Design review: a minibinder against a ferritin/DPS domain protein

The chemical problem at this site was how to cover exposed greasy side chains while accommodating the acidic ones beside them. The target, a ferritin/DPS domain-containing protein from Eubacteriales, presented methionine, leucine and phenylalanine along its helices, with glutamates nearby and a loop bearing tyrosine and tryptophan.

Target sequence, possibly one domain of the full protein: MDIEKLVDDFFESLPCKADQPYPETEVEGQNLRYAKLLMDAYSDGEKAEMTAITQYMHHHLTIQNKEIANVELCIALIEMKHLEMLGDLIKKLGGNPKYRNSNKSWWDGGQVAYGDTTEFKLKLDIEAEKAAIEGYKTLISEIKDKHVITALQRILDDEIVHLNILMALYRKYFNR

Starting binder, 67 residues: MKLDLDEIIKDLNEVIEILEEKGYEDLADFVKEALPVIDSIEDPEERLIIAYRFGKMFVEQKEYYKN

The predicted pose of the binder on its target:
Amino acid sequence: MDIEKLVDDFFESLPCKADQPYPETEVEGQNLRYAKLLMDAYSDGEKAEMTAITQYMHHHLTIQNKEIANVELCIALIEMKHLEMLGDLIKKLGGNPKYRNSNKSWWDGGQVAYGDTTEFKLKLDIEAEKAAIEGYKTLISEIKDKHVITALQRILDDEIVHLNILMALYRKYFNR
Amino acid sequence: MKLDLDEIIKDLNEVIEILEEKGYEDLADFVKEALPVIDSIEDPEERLIIAYRFGKMFVEQKEYYKN
């Protein structure tokens, strides 16, 4: 059985992502400065994929509304795909995708935004997606490698979908 | 990594032990939280795919943590 095809087909079937296929994670050449820039999207603070994965997983586990909890898990899975893409790019650029930021500080759970109510958890998720969108726009403006830009744009497209889904859930259950 | 749910779960537990021994407590805690998420997935094929994904995140990098 070709596990990579099975996994790809599953992720292509998820409703919480942009419609286009994921591009291959290619680079034009090694570039340690670009690898360093990507480390922060990988594992630093509220914009990072590692933080997003853990935050959405925590919300999936703690939100009792099944529709919202299922969306939180779907998004967490897509953020794991983003983490894989960034990690592969970092490796091809000459870096090492350990779970730490560009200043060599290890990721920890204190970087996750925690909330007490379902409404506040959704607000935190919405703010995190806005921060991620701005973070990816900044990365794209700072990088000249066309392959890296293509991958980052595809990730950004997903983050925009996540924001729209979360805002729709917020309107549905909390009247904005 | 083998495509076997029981083997993936066993390997994830081994990773938890290594992460705790090396002092990566918050990463270890996250892997621990992944186990009930995997267990909660009713569809067996989906459960295996999600378990495989967690394995890619942690089990394939096991050697990085030992050193």

Every structure here, and every gain or loss in binding, was a computational estimate rather than a measurement. A script chose the swaps, and each candidate was built on and compared with the working design, meaning the best one so far.

Candidate 1. F30L/K56R changed two binder helices. Phe30, in helix 2, had packed against target Met50, Ile53, Thr54 and Met57, while Lys56, in helix 3, had formed a salt bridge with target Glu84. Predicted binding went down, and no reliable pose emerged. Arginine kept the positive charge, so losing the ring was the likelier cause, though the pair could not establish that.

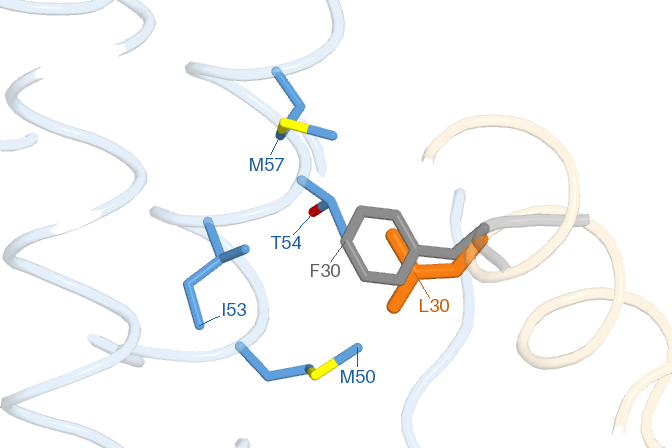
F30L overlaid on the earlier pose near target Met50, Ile53, Thr54 and Met57, with the old side chain gray, the new one orange and target residues blue. Only one of the repeated predictions is pictured each time, with dashes for its possible hydrogen bonds; the description keeps to bonds found in a majority of the models.

Candidate 2. F30Y/R53I added a hydroxyl to that binder ring and replaced Arg53, in helix 3, which had lain against target Phe11 and Met80 and paired with Glu84. This variant was predicted to bind the target worse. Its placement was uncertain. Burying a hydroxyl in a greasy patch or removing the salt bridge might have been responsible, and neither was tested alone.

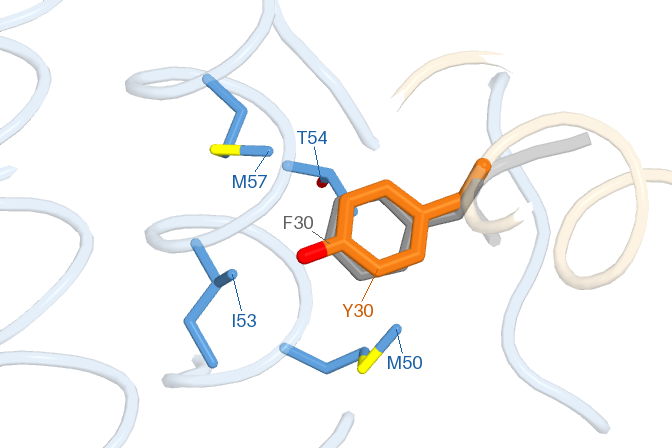
F30Y overlaid on the earlier pose beside target Met50, Ile53, Thr54 and Met57.

Candidate 3. L27I/F30L altered neighboring turns of binder helix 2, where Leu27 had touched target Trp107 and Phe30 had covered the patch around target Met50. Modelled affinity diminished versus the working design. Without a dependable complex, the cause stayed open: isoleucine branches close to the backbone and suits a helix less well, but the ring was also missing again.

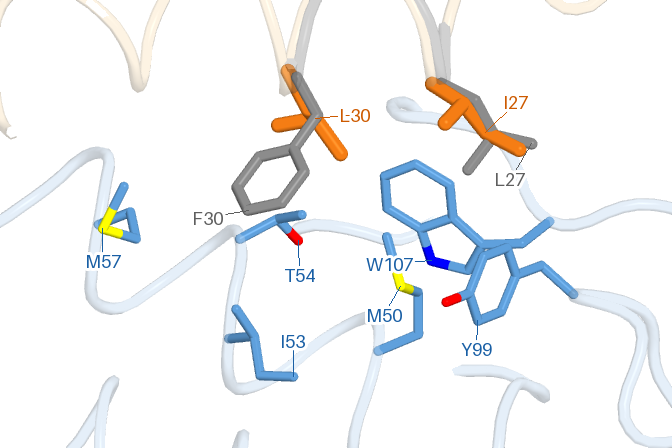
L27I/F30L overlaid on the earlier pose among target Met50, Ile53, Thr54, Met57, Tyr99 and Trp107.

Candidate 4. I49R replaced a binder helix 3 residue that had nestled against target Leu6, Val7 and Phe10. With this swap, the binder's predicted hold loosened, and no convincing arrangement was found. Those target side chains offered nothing to pair with a charge, so arginine probably paid for shedding water and gained little in return.

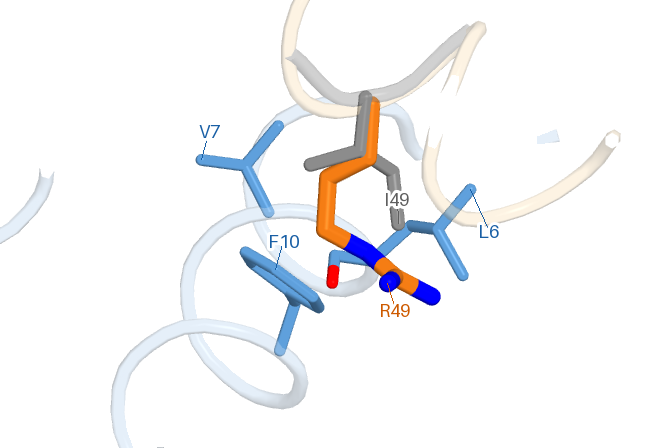
I49R overlaid on the earlier pose next to target Leu6, Val7 and Phe10.

Candidate 5. F30L, now alone, removed the binder ring that had spanned target Met50, Ile53, Thr54 and Met57. Computed binding fell, again without a trustworthy pose. This swap was therefore sufficient to do harm and could have accounted for candidates 1 and 3. Leucine, although hydrophobic, probably lacked the broad, flat surface needed to cover the patch.

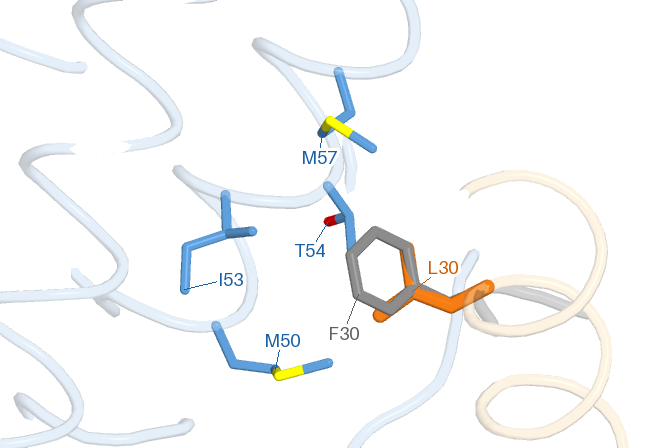
F30L overlaid on the earlier pose against target Met50, Ile53, Thr54 and Met57.

Candidate 6. I50T changed the binder helix 3 residue resting on target Phe10 and Leu77. The variant was expected to bind worse, and it could not be positioned with confidence. Threonine kept the branching but was shorter and more polar, which likely left these greasy neighbors poorly covered.

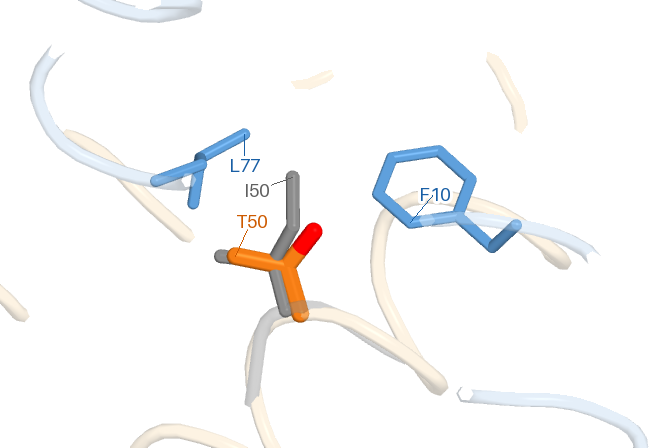
I50T overlaid on the earlier pose near target Phe10 and Leu77.

Candidate 7. E46V/M57K changed two sites in binder helix 3. Glu46 had leaned on target Phe10; Met57 had packed against target Ile53, Met80 and Leu83, with a backbone hydrogen bond to Tyr99. Predicted affinity dropped below that of the working design, and the binding geometry was unresolved. A lysine charge among nonpolar residues was a plausible cause, though valine could also have contributed.

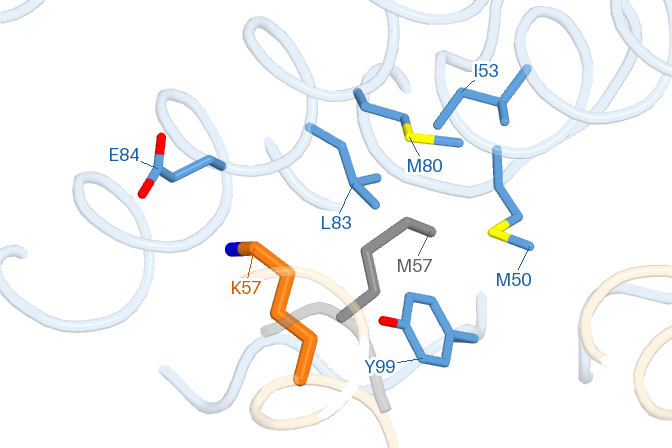
M57K with target Met50, Ile53, Met80, Leu83, Glu84 and Tyr99.

Candidate 8. L27V shortened the binder helix 2 residue touching target Trp107. The modelled hold on the target loosened. No firm pose was available to show why, but valine may have fallen short of the tryptophan. The starting binder remained the working design.

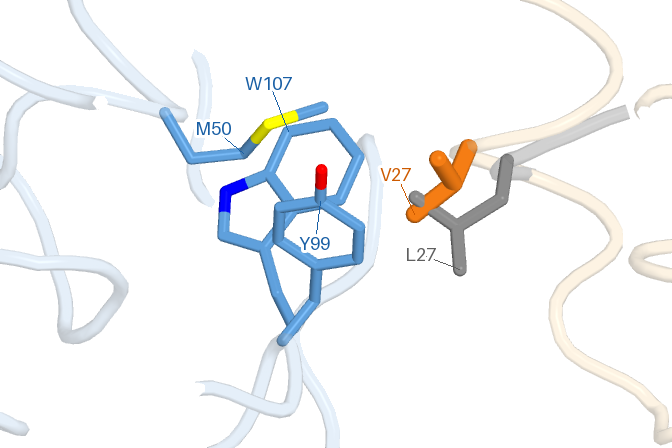
L27V with target Met50, Tyr99 and Trp107.

Candidate 9. Y24L replaced the binder's loop tyrosine just before helix 2, which had rested on target Trp106. Predicted binding went up sharply, and this became the working design. Leu24 still touched Trp106, while binder Leu27 gained contact with Trp106, Phe30 reached target Trp107, and Glu33 hydrogen-bonded to target His58. The smaller side chain may have let helix 2 settle more closely against the target.

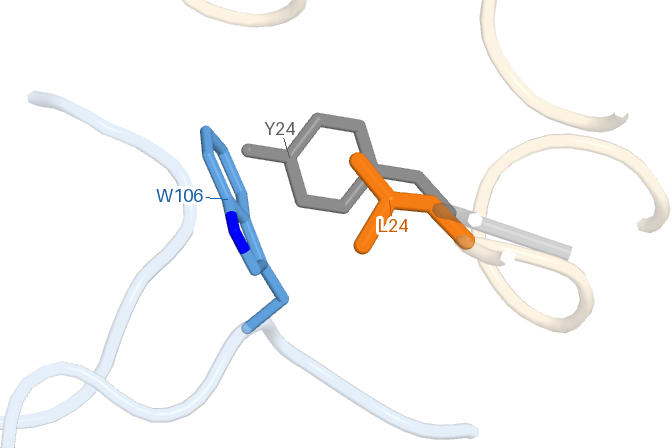
Y24L beside target Trp106.

Candidate 10. D26S/R53E changed charges on binder helices 2 and 3. Asp26 had sat against the like-charged target Asp108 and hydrogen-bonded to the Gly109 backbone. Arg53 had contacted target Phe11, Met80 and Lys81, with a hydrogen bond to the Met80 backbone and a salt bridge to Glu84. The variant was predicted to bind better, and both swaps were carried forward. Ser26 kept the Gly109 bond and touched target Trp107 and Asp108 without the repulsion. Glu53 packed against target Val7 and Phe11 but lay near the acidic Glu4 and Glu84. Relief at position 26 may have outweighed that new conflict, although neither swap was isolated.

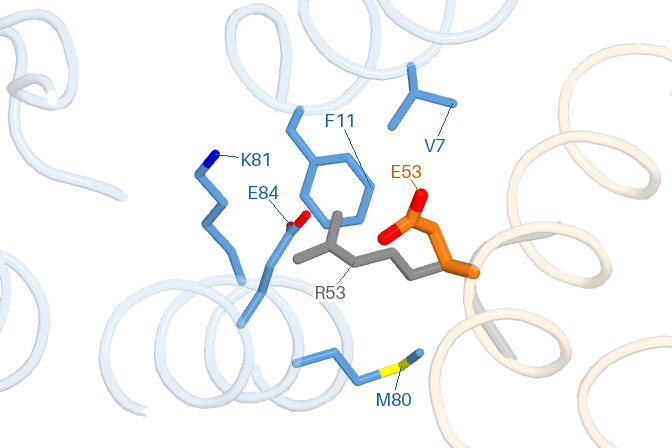
R53E with target Val7, Phe11, Met80, Lys81 and Glu84.

Candidate 11. E45H/F54Y altered binder helix 3, where Glu45 had touched target Leu6 and Phe54 had packed against target Met57 and Met80. Computed affinity fell far below that of the working design, leaving no credible pose. A tyrosine hydroxyl pressed between methionines could have lacked a good hydrogen-bond partner, but the histidine's share of the loss was unknown.

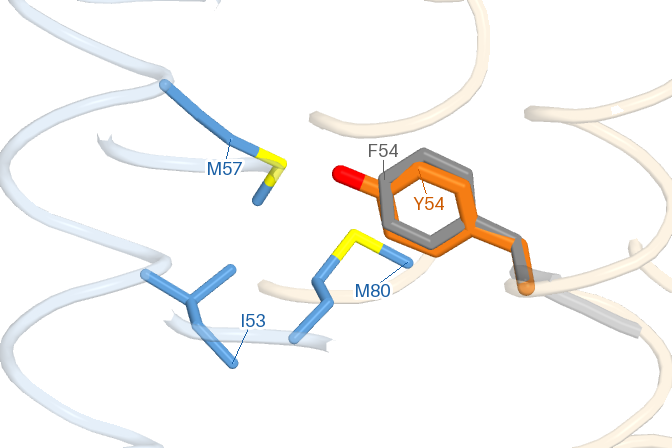
F54Y overlaid on the earlier pose near target Ile53, Met57 and Met80.

Candidate 12. L24A/M57Q trimmed the binder leucine on target Trp106 and replaced binder Met57, which had contacted target Met80 and Leu83 and made a backbone hydrogen bond to Tyr99. With this pair, the predicted hold loosened. Ala24 still touched Trp106. Gln57 added hydrogen bonds to target Tyr42 and Tyr99 but lost Met80, and binder Phe30 lost target Trp107. The new polar bonds apparently did not repay the reduced hydrophobic packing, whichever swap was responsible.

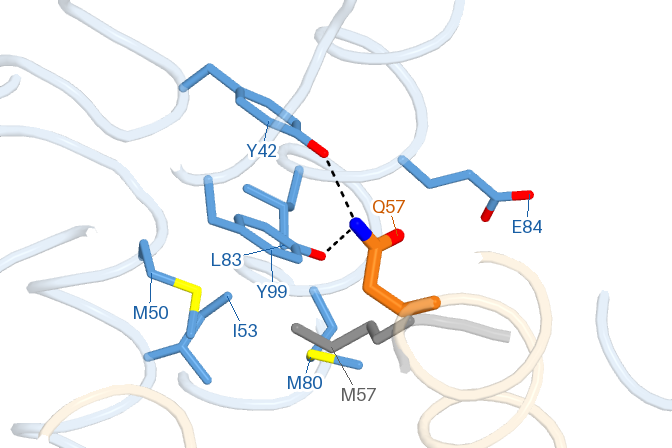
M57Q among target Tyr42, Met50, Ile53, Met80, Leu83, Glu84 and Tyr99.

Candidate 13. E53L replaced the binder glutamate lying on target Val7 and Phe11, close to Glu4 and Glu84. Modelled binding went up, and the swap joined the working design. Leu53 kept both nonpolar contacts and removed the like-charge conflict, the probable source of the gain. The binder's tail also engaged: Glu63 made a backbone hydrogen bond to target Lys98, and Tyr64 touched target Pro97 and bonded backbone to backbone with Tyr99. A few contacts with the target's first helix were lost.

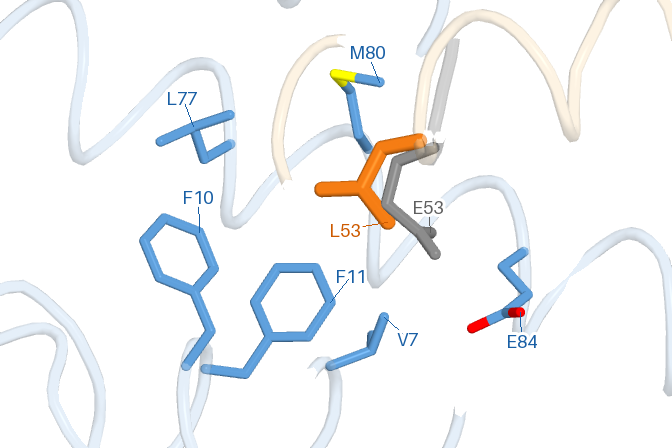
E53L with target Val7, Phe10, Phe11, Leu77, Met80 and Glu84.

Candidate 14. F58L removed the binder helix 3 ring that had packed against target Tyr99. This variant was expected to bind worse. Leu58 only grazed the tyrosine, and the tail's newly formed contacts disappeared, despite some added packing along binder helix 2. The larger ring probably supplied the reach needed to meet the target loop.

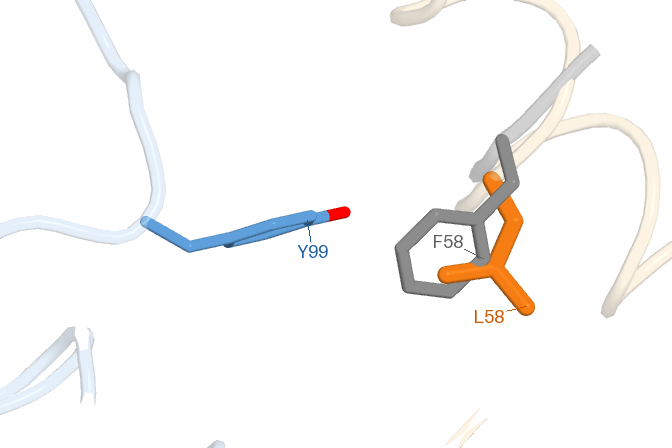
F58L beside target Tyr99.

Candidate 15. I50A cut back the binder isoleucine on target Phe10 and Leu77. Predicted affinity diminished relative to the working design. Ala50 lost Phe10 and scarcely reached Leu77, while binder Leu53 lost target Val7. Taken with the earlier threonine, this suggested that the position needed hydrophobic bulk, since a small nonpolar residue also fell short.

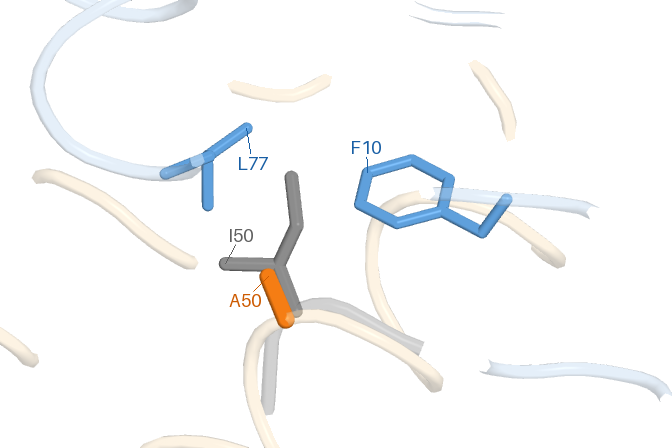
I50A with target Phe10 and Leu77.

Candidate 16. I41F enlarged a residue in the loop between binder helices 2 and 3, where isoleucine had only brushed target Leu73. The computed hold on the target loosened. Phe41 packed against both Leu73 and Phe10, and contacts with the target's first helix returned, so local packing did not explain the decline. The tail lost contacts with target Pro97, Lys98 and Tyr99, perhaps because the ring shifted the whole binder.

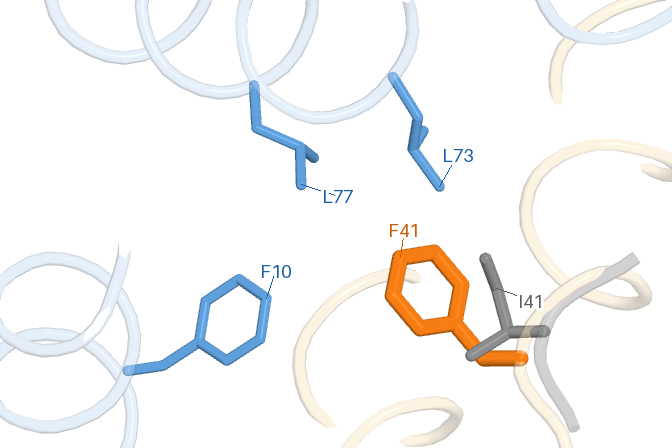
I41F near target Phe10, Leu73 and Leu77.

Candidate 17. L27V was tried again, now that binder Leu27 lay against target Tyr99 and Trp106. Predicted binding went down steeply. Val27 made only glancing contact with target Met50, Tyr99, Trp106 and Trp107, and the tail lost its backbone hydrogen bonds to the target loop. As in candidate 8, valine seemed too short to fill the space beside these aromatic rings.

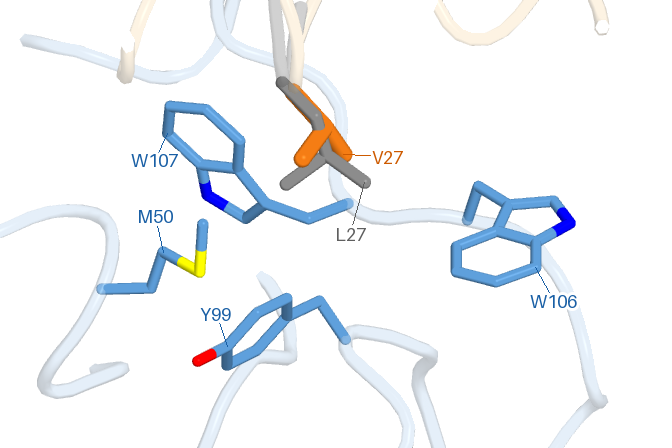
L27V among target Met50, Tyr99, Trp106 and Trp107.

Candidate 18. K56E reversed the charge of binder Lys56, which by then formed salt bridges with target Glu4 and Glu84. The variant was predicted to bind worse. Glu56 found no lasting partner, and binder Tyr52 lost its hydrogen bond to Glu4. An attraction to the target's acidic pair had most likely become a repulsion.

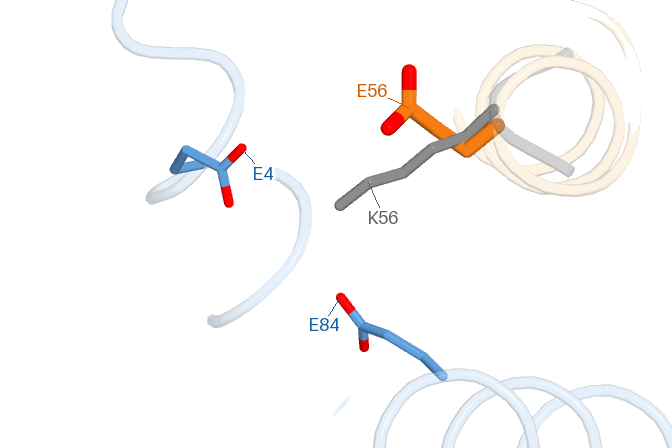
K56E with target Glu4 and Glu84.

The best design overall was candidate 13, carrying Y24L/D26S/R53L relative to the start. It was predicted to bind far better than the starting binder, with a confidently modelled interface.

Final sequence: MKLDLDEIIKDLNEVIEILEEKGLESLADFVKEALPVIDSIEDPEERLIIAYLFGKMFVEQKEYYKN

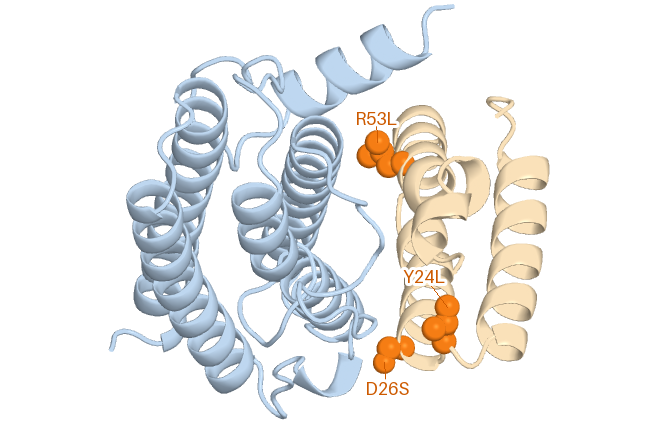
The whole final complex, with the target pale blue, the binder pale orange and side chains that differ from the start as orange spheres.

For this target, the predictions favored a well-filled hydrophobic interface. On the binder, Phe30 covered target Met50, Ile53, Met57 and Trp107, and Ile49, Ile50 and Leu53 together covered target Val7, Phe10, Phe11 and Leu77. At the target's aromatic loop, leucine was preferred to tyrosine at binder position 24 and to valine at 27, while phenylalanine was preferred at 58. Binder Phe54 and Met57 also appeared worth keeping, though their polar replacements were tested only in pairs.

Around that core, the predictions favored a positive binder residue at 56, facing target Glu4 and Glu84, and, less certainly, neutral serine at 26, beside target Asp108. They disfavored acids at binder positions 53 and 56, a charge at 49, smaller side chains at 27, 30, 50 and 58, and a ring at 41. Extra hydrogen bonds or packing did not ensure a predicted gain, so swaps were best judged across the whole interface, including the tail's contacts with target Pro97 through Tyr99.